The target is the RNA-binding protein KhpA from Verrucomicrobiae, possibly a single domain of it: MQKYVEFVIKGLVENPDAMQIETEEKEGLTVFKVKLHPDDMGKVIGKQGNTINAIRGLLQAGSAKVNERCALEVTELEV

The starting binder is a 126-residue nanobody: QVQLQESGGGLVQAGGSLRLSCAASGGTISRYYMAWFRQAPGKAREFAAGISRSGSYTDYEDSVKGRFTISRDNAKNTMYLQMNSLKPEDTAVYYCAAAVGYDYSYLRFYGRYAYWGKGTQVTVSS

In silico complex, binder last:
């Protein structure tokens, strides 16, 4: 599922080389923590979360097919 | 636990400006993403502006975009809302709020905010 998240988000942003993904385990849940350039945050989230929720919908469907539990978080690059 | 206190509200004529402050005590704000919400009489509490932990990402409700500026000074443990070109429809109680976490897709979502100020009244006369 990480390749799906990476592919989709890199297609949405203007600064794909700045993007970082960390994977964390939380009680059987795999969390993809995507760190974005500030100028790209709105492009990934979308108006009222529409874009990020569409990404989450497909992530959930794909992860269910392989019996995984996955979640997506978006945050700023660390300084 | 962090405690939040708003200040800077008051009565102002339409077209005027106000600067709200949200001072924190009992903890540092550097751990929190933060927001201003507002509640007009008879209406639900609504998102106005939000800011990431570092201040590098900000978001605004469409009705205030270009007129309001959210900022933070983590060294002074304070968040601000500069409100310019005020309109009568901006009349509300303004609340500052803070949430622990890193997921800014929820910046507008009031249910994620654990810490709230008591609010400051802003009244814009026509």

The site on the target spans helical residues (Pro38, Met41, Gly42, Ile45, Ile52, Arg56), a strand from Leu72 to Glu76, and the loop from Leu77 to Val79. The nanobody meets it mainly through CDR2 and CDR3, and is numbered sequentially rather than by an antibody scheme. All structures and binding effects here are computed predictions, not experimental findings.

## Candidate 1: S52G

Problem: The binder's Ser52, in CDR2, hydrogen-bonds to the target's Glu76. Would S52G outcompete the starting design?

Solution: Yes, the prediction is that it would, and it becomes the parent sequence. Gly52 hardly reaches Glu76, and the binder's Ser56 also loses its bond there. However, the binder's Arg53 gains a hydrogen bond to the target's Thr75, and its Tyr102 packs against Glu73. Glycine may let the loop settle more comfortably.

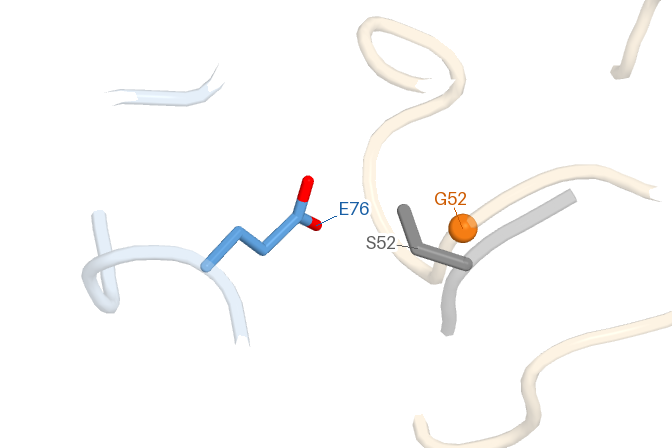
S52G beside the target's Glu76, with the old side chain in gray, the new residue in orange and the target in blue. These views use one predicted model apiece and draw its polar contacts as dashes; the description keeps to bonds found in a majority of the models.

## Candidate 2: R53M

Problem: The binder's Arg53, in CDR2, hydrogen-bonds to the target's Thr75 and makes a backbone hydrogen bond with Glu76. Is R53M harmful or helpful?

Solution: Helpful, by prediction, so the parent sequence is now S52G/R53M. Met53 only grazes those two residues. The binder's Gly101 gains a backbone hydrogen bond to Thr75, while its Tyr102 loses packing against the target's Lys33, Glu73 and Thr75. These contacts do not clearly explain the gain.

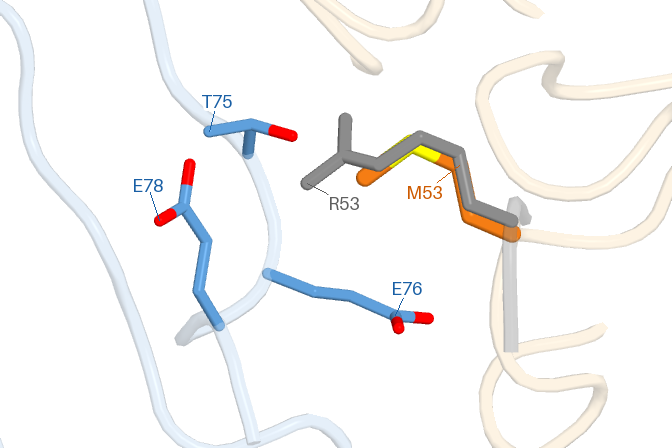
R53M with the target's Thr75, Glu76 and Glu78.

## Candidate 3: Y104F

Problem: The binder's Tyr104, in CDR3, packs against the target's Met41, Thr75 and Glu76, pairs backbone to backbone with Val74, and hydrogen-bonds to Glu76. What is the effect of Y104F on binding?

Solution: Negative, and the predicted drop is large. Phenylalanine keeps the packing and backbone pairing but loses the bond to Glu76, and the binder's Ser56 leaves the target's Pro38. Since only a hydroxyl is removed, its bond to the carboxylate probably matters greatly.

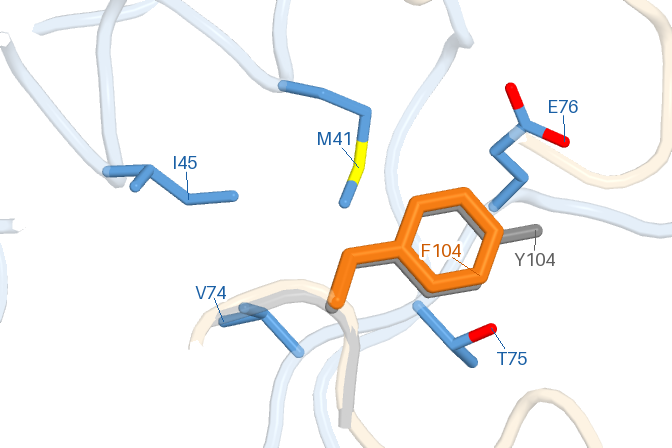
Y104F among the target's Met41, Ile45, Val74, Thr75 and Glu76.

## Candidate 4: Y57P

Problem: The binder's Tyr57, in CDR2, lies against the target's helical Met41, Gly42 and Ile45. Does Y57P leave binding better or worse than the parent's?

Solution: Far worse, according to the prediction, which finds no reliable placement for the binder. Proline cannot cover the helix as a broad aromatic ring does, and it may also distort the binder's backbone.

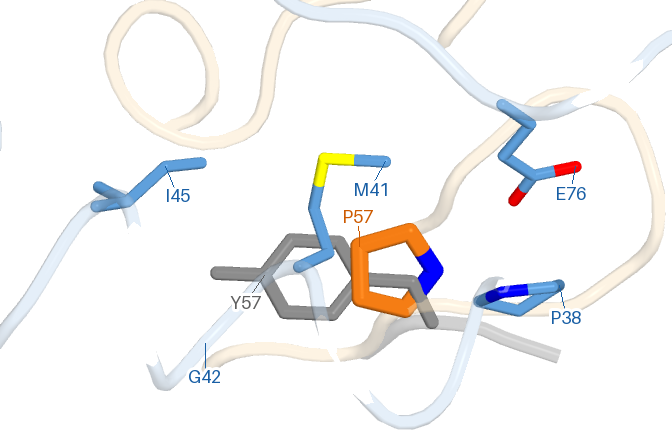
Y57P overlaid on the parent's pose, near the target's Pro38, Met41, Gly42 and Ile45.

## Candidate 5: S54I

Problem: The binder's Ser54, in CDR2, hydrogen-bonds to the target's Glu76 through both backbone and side chain. Good or bad for binding: S54I?

Solution: Bad, by a wide computed margin. Ile54 replaces those bonds with packing against Glu76 and Glu78. The binder's Ser105 gains contact with the target's Ile45, but its Gly101 loses the bond to Thr75. A branched aliphatic group seems poor compensation beside these acidic residues.

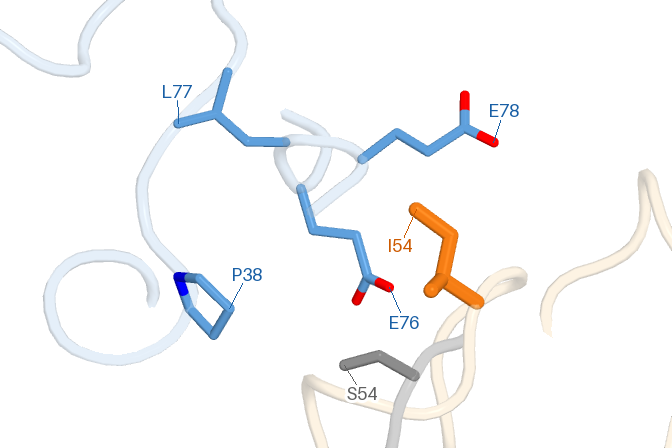
S54I with the target's Glu76, Leu77 and Glu78.

## Candidate 6: Y57R

Problem: Y57R puts a long cationic side chain where the binder's tyrosine covers the target's Met41, Gly42 and Ile45. Would it outcompete the parent sequence?

Solution: No, it is predicted to lose heavily, and its position on the target becomes uncertain. A flexible, charged group is probably a poor partner for this nonpolar patch.

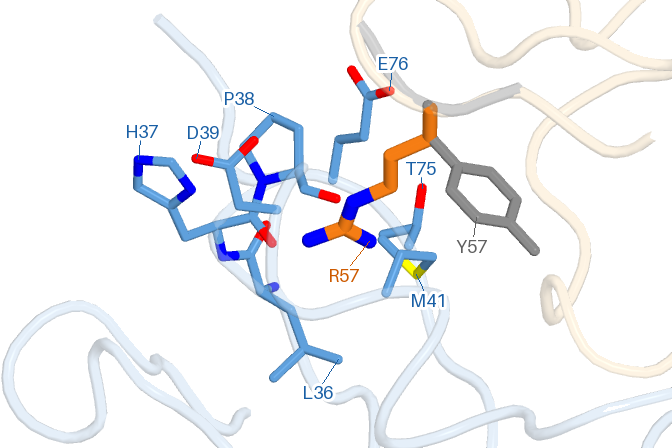
Y57R placed on the parent's pose, with target residues including Pro38, Asp39, Met41 and Glu76.

## Candidate 7: D103Q

Problem: The binder's Asp103, in CDR3, forms a salt bridge with the target's Arg56, packs against Glu73 and hydrogen-bonds to the backbone of Val74. Is D103Q harmful or helpful?

Solution: Very harmful in the model, which settles on no dependable complex. Glutamine is longer and neutral, so it likely gives up both the charge pairing and the spacing that lets aspartate reach helix and strand together.

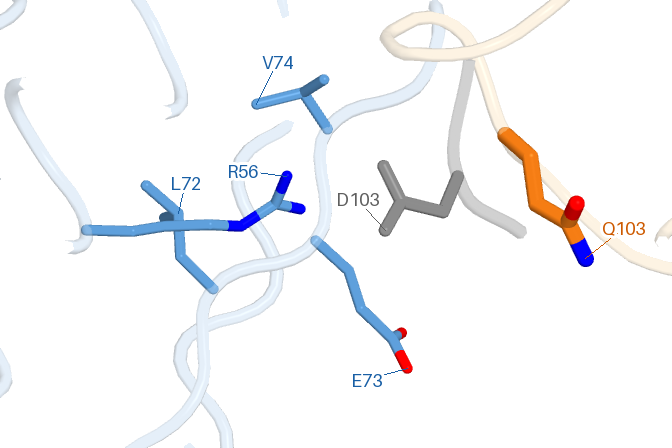
D103Q superimposed on the parent's pose, beside the target's Arg56, Leu72, Glu73 and Val74.

## Candidate 8: S105G

Problem: The binder's Ser105, in CDR3, rests against the target's Ile52 and hydrogen-bonds to Arg56. What effect does S105G have on binding?

Solution: A strongly negative one is predicted, with no convincing docked arrangement. Glycine removes the side chain available for both contacts, and its flexibility may loosen the neighbouring Asp103 and Tyr104 of the binder.

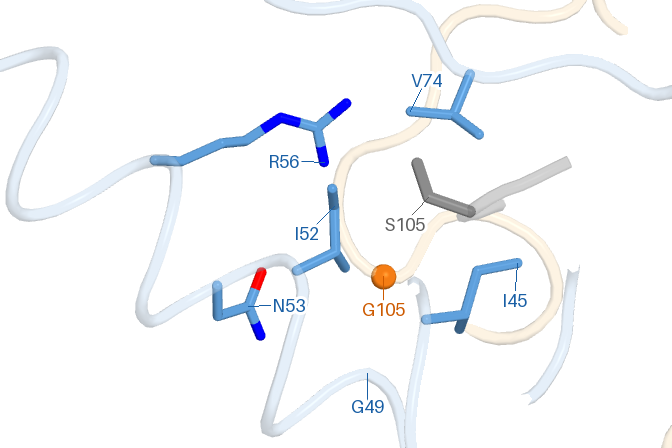
S105G near the target's Ile45, Ile52, Asn53 and Arg56.

## Candidate 9: M53H

Problem: The binder's Met53 makes only glancing contact with the target's Thr75 and Glu76. Does M53H leave binding better or worse?

Solution: Neither; predicted binding is about equal, and the parent keeps methionine. His53 makes a backbone hydrogen bond with Glu76, and the binder's Ser56 bonds to Glu76 again. The binder's Tyr57 replaces Ser56 against the target's Pro38 while leaving Ile45, and Tyr102 takes over Gly101's bond to Thr75. These exchanges appear to cancel.

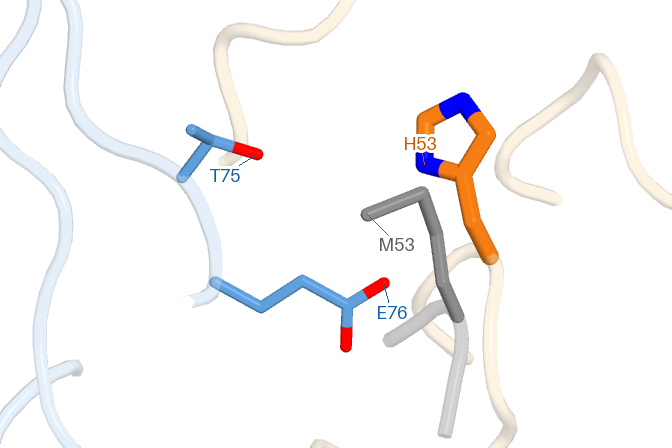
M53H beside the target's Thr75 and Glu76.

## Candidate 10: D103S

Problem: The binder's Asp103 links the target's Arg56 to the strand at Glu73 and Val74. Good or bad for binding: D103S?

Solution: Very bad, the prediction says, and no clear binding geometry emerges. A shorter neutral residue now fares as poorly as a longer one, which points to the negative charge facing Arg56 as the likely requirement.

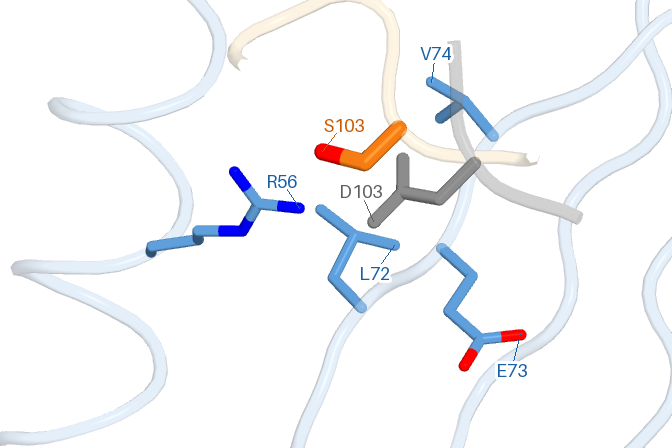
D103S laid over the parent's pose, with the target's Arg56, Leu72, Glu73 and Val74.

## Candidate 11: S54R

Problem: S54R introduces a positive charge where the binder's serine hydrogen-bonds to the target's Glu76. Would this candidate outcompete the parent sequence?

Solution: No, it is expected to fall far behind. Arg54 keeps the backbone bond to Glu76 and packs against Glu76 and Glu78, while the bond to the target's Thr75 passes from the binder's Gly101 to Tyr102. No salt bridge forms at position 54, so the serine's side-chain bond is apparently lost for little return.

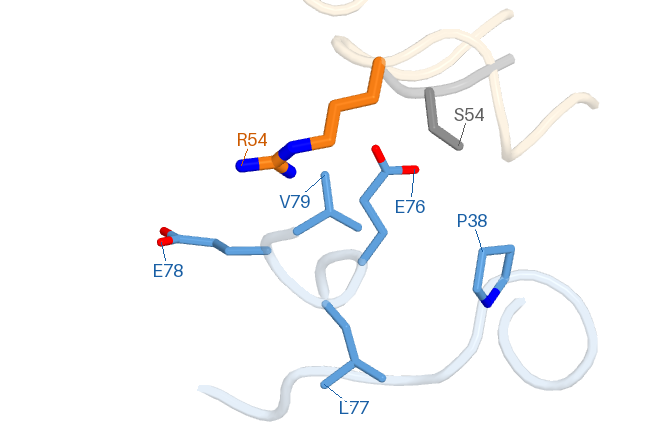
S54R alongside the target's Glu76, Leu77, Glu78 and Val79.

## Candidate 12: Y104R

Problem: The binder's Tyr104 sits against the target's Met41 and the Val74 to Glu76 strand, hydrogen-bonding to Glu76. Is Y104R harmful or helpful?

Solution: Severely harmful, as modelled, with the binder's placement left unresolved. Arginine could in principle pair with glutamate, but it probably cannot reproduce the rigid ring's fit between helix and strand.

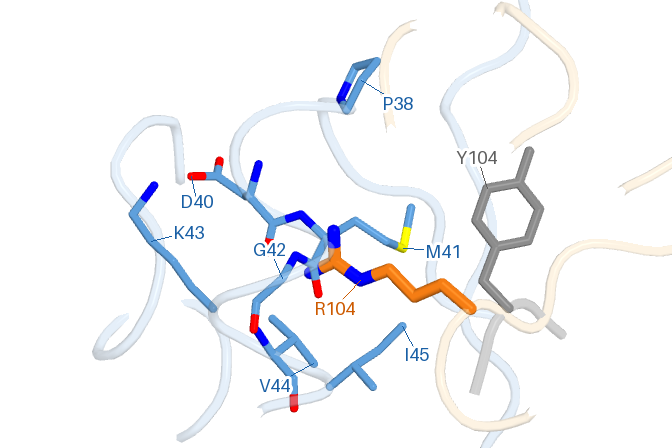
Y104R set onto the parent's pose, near target residues including Met41, Gly42, Val44 and Ile45.

## Candidate 13: Y104I

Problem: Y104I puts a branched hydrocarbon in place of the binder's tyrosine, which contacts the target's Met41, Val74, Thr75 and Glu76. What is its effect?

Solution: Negative, with a steep predicted decline. Ile104 packs against Met41, Val74 and Glu76 and keeps the backbone pairing, but loses the Thr75 contact and the hydrogen bond to Glu76. The binder's framework Asp62 also loses its salt bridge to the target's Lys47. As with phenylalanine, hydrophobic packing alone seems insufficient.

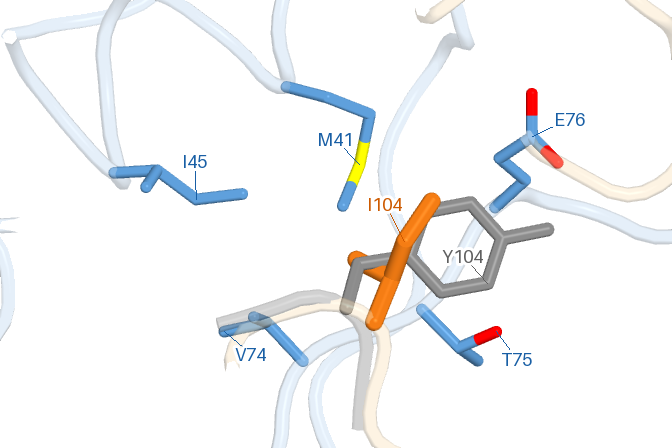
Y104I surrounded by the target's Met41, Ile45, Val74, Thr75 and Glu76.

## Candidate 14: Y57H

Problem: Y57H offers a smaller aromatic ring where the binder's Tyr57 meets the target's Met41, Gly42 and Ile45. Is binding better or worse than the parent's?

Solution: Much worse by prediction, and the complex is too uncertain to read contacts from. Histidine is more polar than tyrosine and has less reach, so it may cover this surface inadequately.

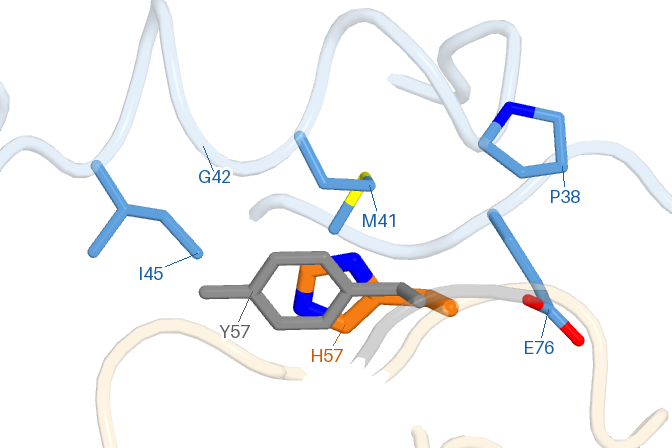
Y57H with the target's Pro38, Met41, Gly42 and Ile45.

## Candidate 15: Y57L

Problem: The binder's Tyr57 faces nonpolar target residues, Met41, Gly42 and Ile45. Good or bad for binding: Y57L?

Solution: Bad, with a large computed loss and no trustworthy pose. Leucine is hydrophobic but lacks a flat face. Together with proline, arginine and histidine, it suggests a need for tyrosine's size and shape, though a role for the hydroxyl remains possible.

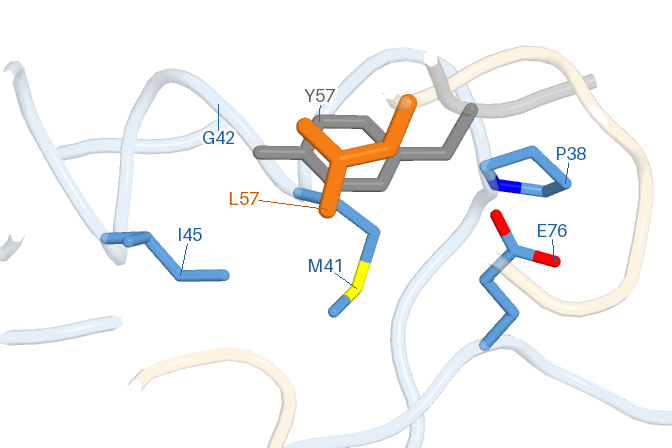
Y57L facing the target's Pro38, Met41, Gly42 and Ile45.

## Candidate 16: R31I

Problem: In the parent sequence, Arg31 of CDR1 forms a salt bridge with the target's Glu78. Would R31I outcompete that parent?

Solution: No, the model puts it far behind and cannot place it with confidence. Isoleucine cannot pair with a carboxylate, so the mutation plausibly removes an electrostatic anchor on the target's acidic loop.

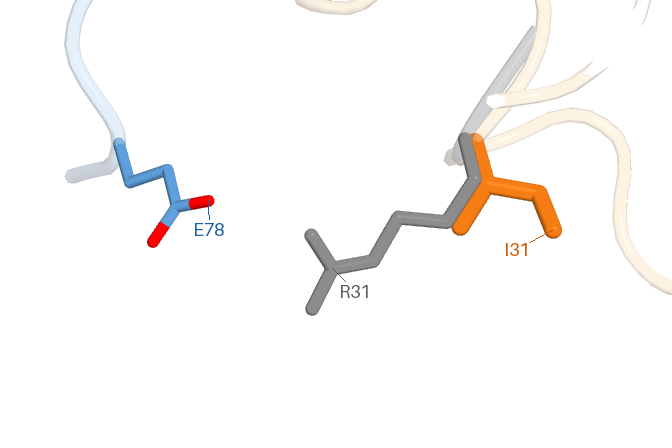
R31I mapped onto the parent's pose, next to the target's Glu78.

## Candidate 17: S54Y

Problem: S54Y places an aromatic ring where the binder's Ser54 hydrogen-bonds to the target's Glu76 through backbone and side chain. Is it harmful or helpful?

Solution: Helpful, the prediction indicates, and the mutation is kept. Tyr54 gives up those bonds and packs along Glu76, Leu77 and Glu78. The binder also loses Tyr57's contact with the target's Ile45 and Asp62's salt bridge to Lys47. Neither isoleucine nor arginine packs against Leu77, so the ring's broader fit along the loop may be what pays for these losses.

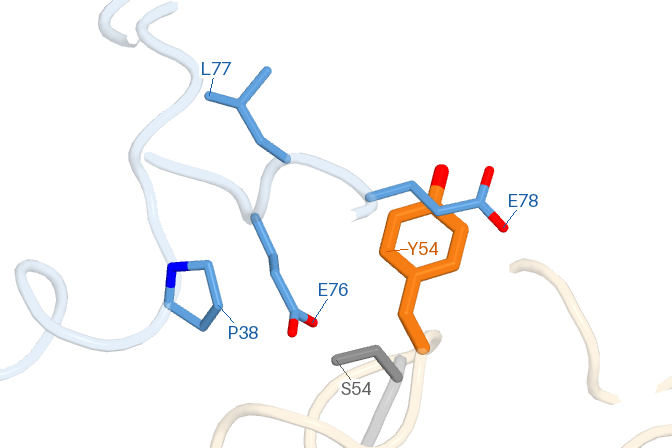
S54Y against the target's Glu76, Leu77 and Glu78.

## What this target wants

The best design, S52G/R53M/S54Y, is predicted to bind far better than the start, with moderate confidence in its modelled interface. Its sequence is: QVQLQESGGGLVQAGGSLRLSCAASGGTISRYYMAWFRQAPGKAREFAAGIGMYGSYTDYEDSVKGRFTISRDNAKNTMYLQMNSLKPEDTAVYYCAAAVGYDYSYLRFYGRYAYWGKGTQVTVSS

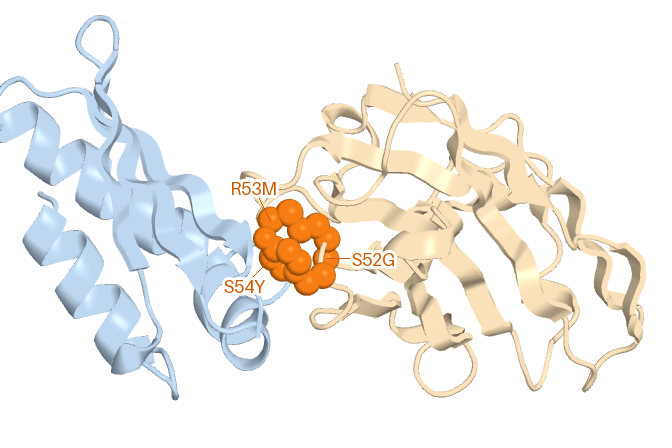
The whole final complex, with the target in pale blue, the binder in pale orange and the side chains that differ from the start as orange spheres.

In CDR3, the predictions favor keeping three neighbours. Asp103 supplies a negative charge for the target's Arg56. Tyr104 supplies a ring against Met41, backbone pairing with Val74 and a hydroxyl for Glu76. Ser105 supplies a small polar side chain for Ile52 and Arg56. Elsewhere on the binder, they favor tyrosine at 57 against the target's Met41, and arginine over isoleucine at 31, near Glu78.

The predicted gains lie in CDR2: glycine at 52, methionine at 53 (histidine does about as well), and tyrosine at 54, lying along the target's Glu76 to Glu78. The predictions argue against neutralizing Asp103, stripping the side chain from Ser105, replacing Tyr57 or Tyr104 even with the similar residues tried, and putting isoleucine or arginine at 54. Some CDR2 hydrogen bonds to the target's Glu76 appear expendable, while the one from Tyr104 appears worth protecting.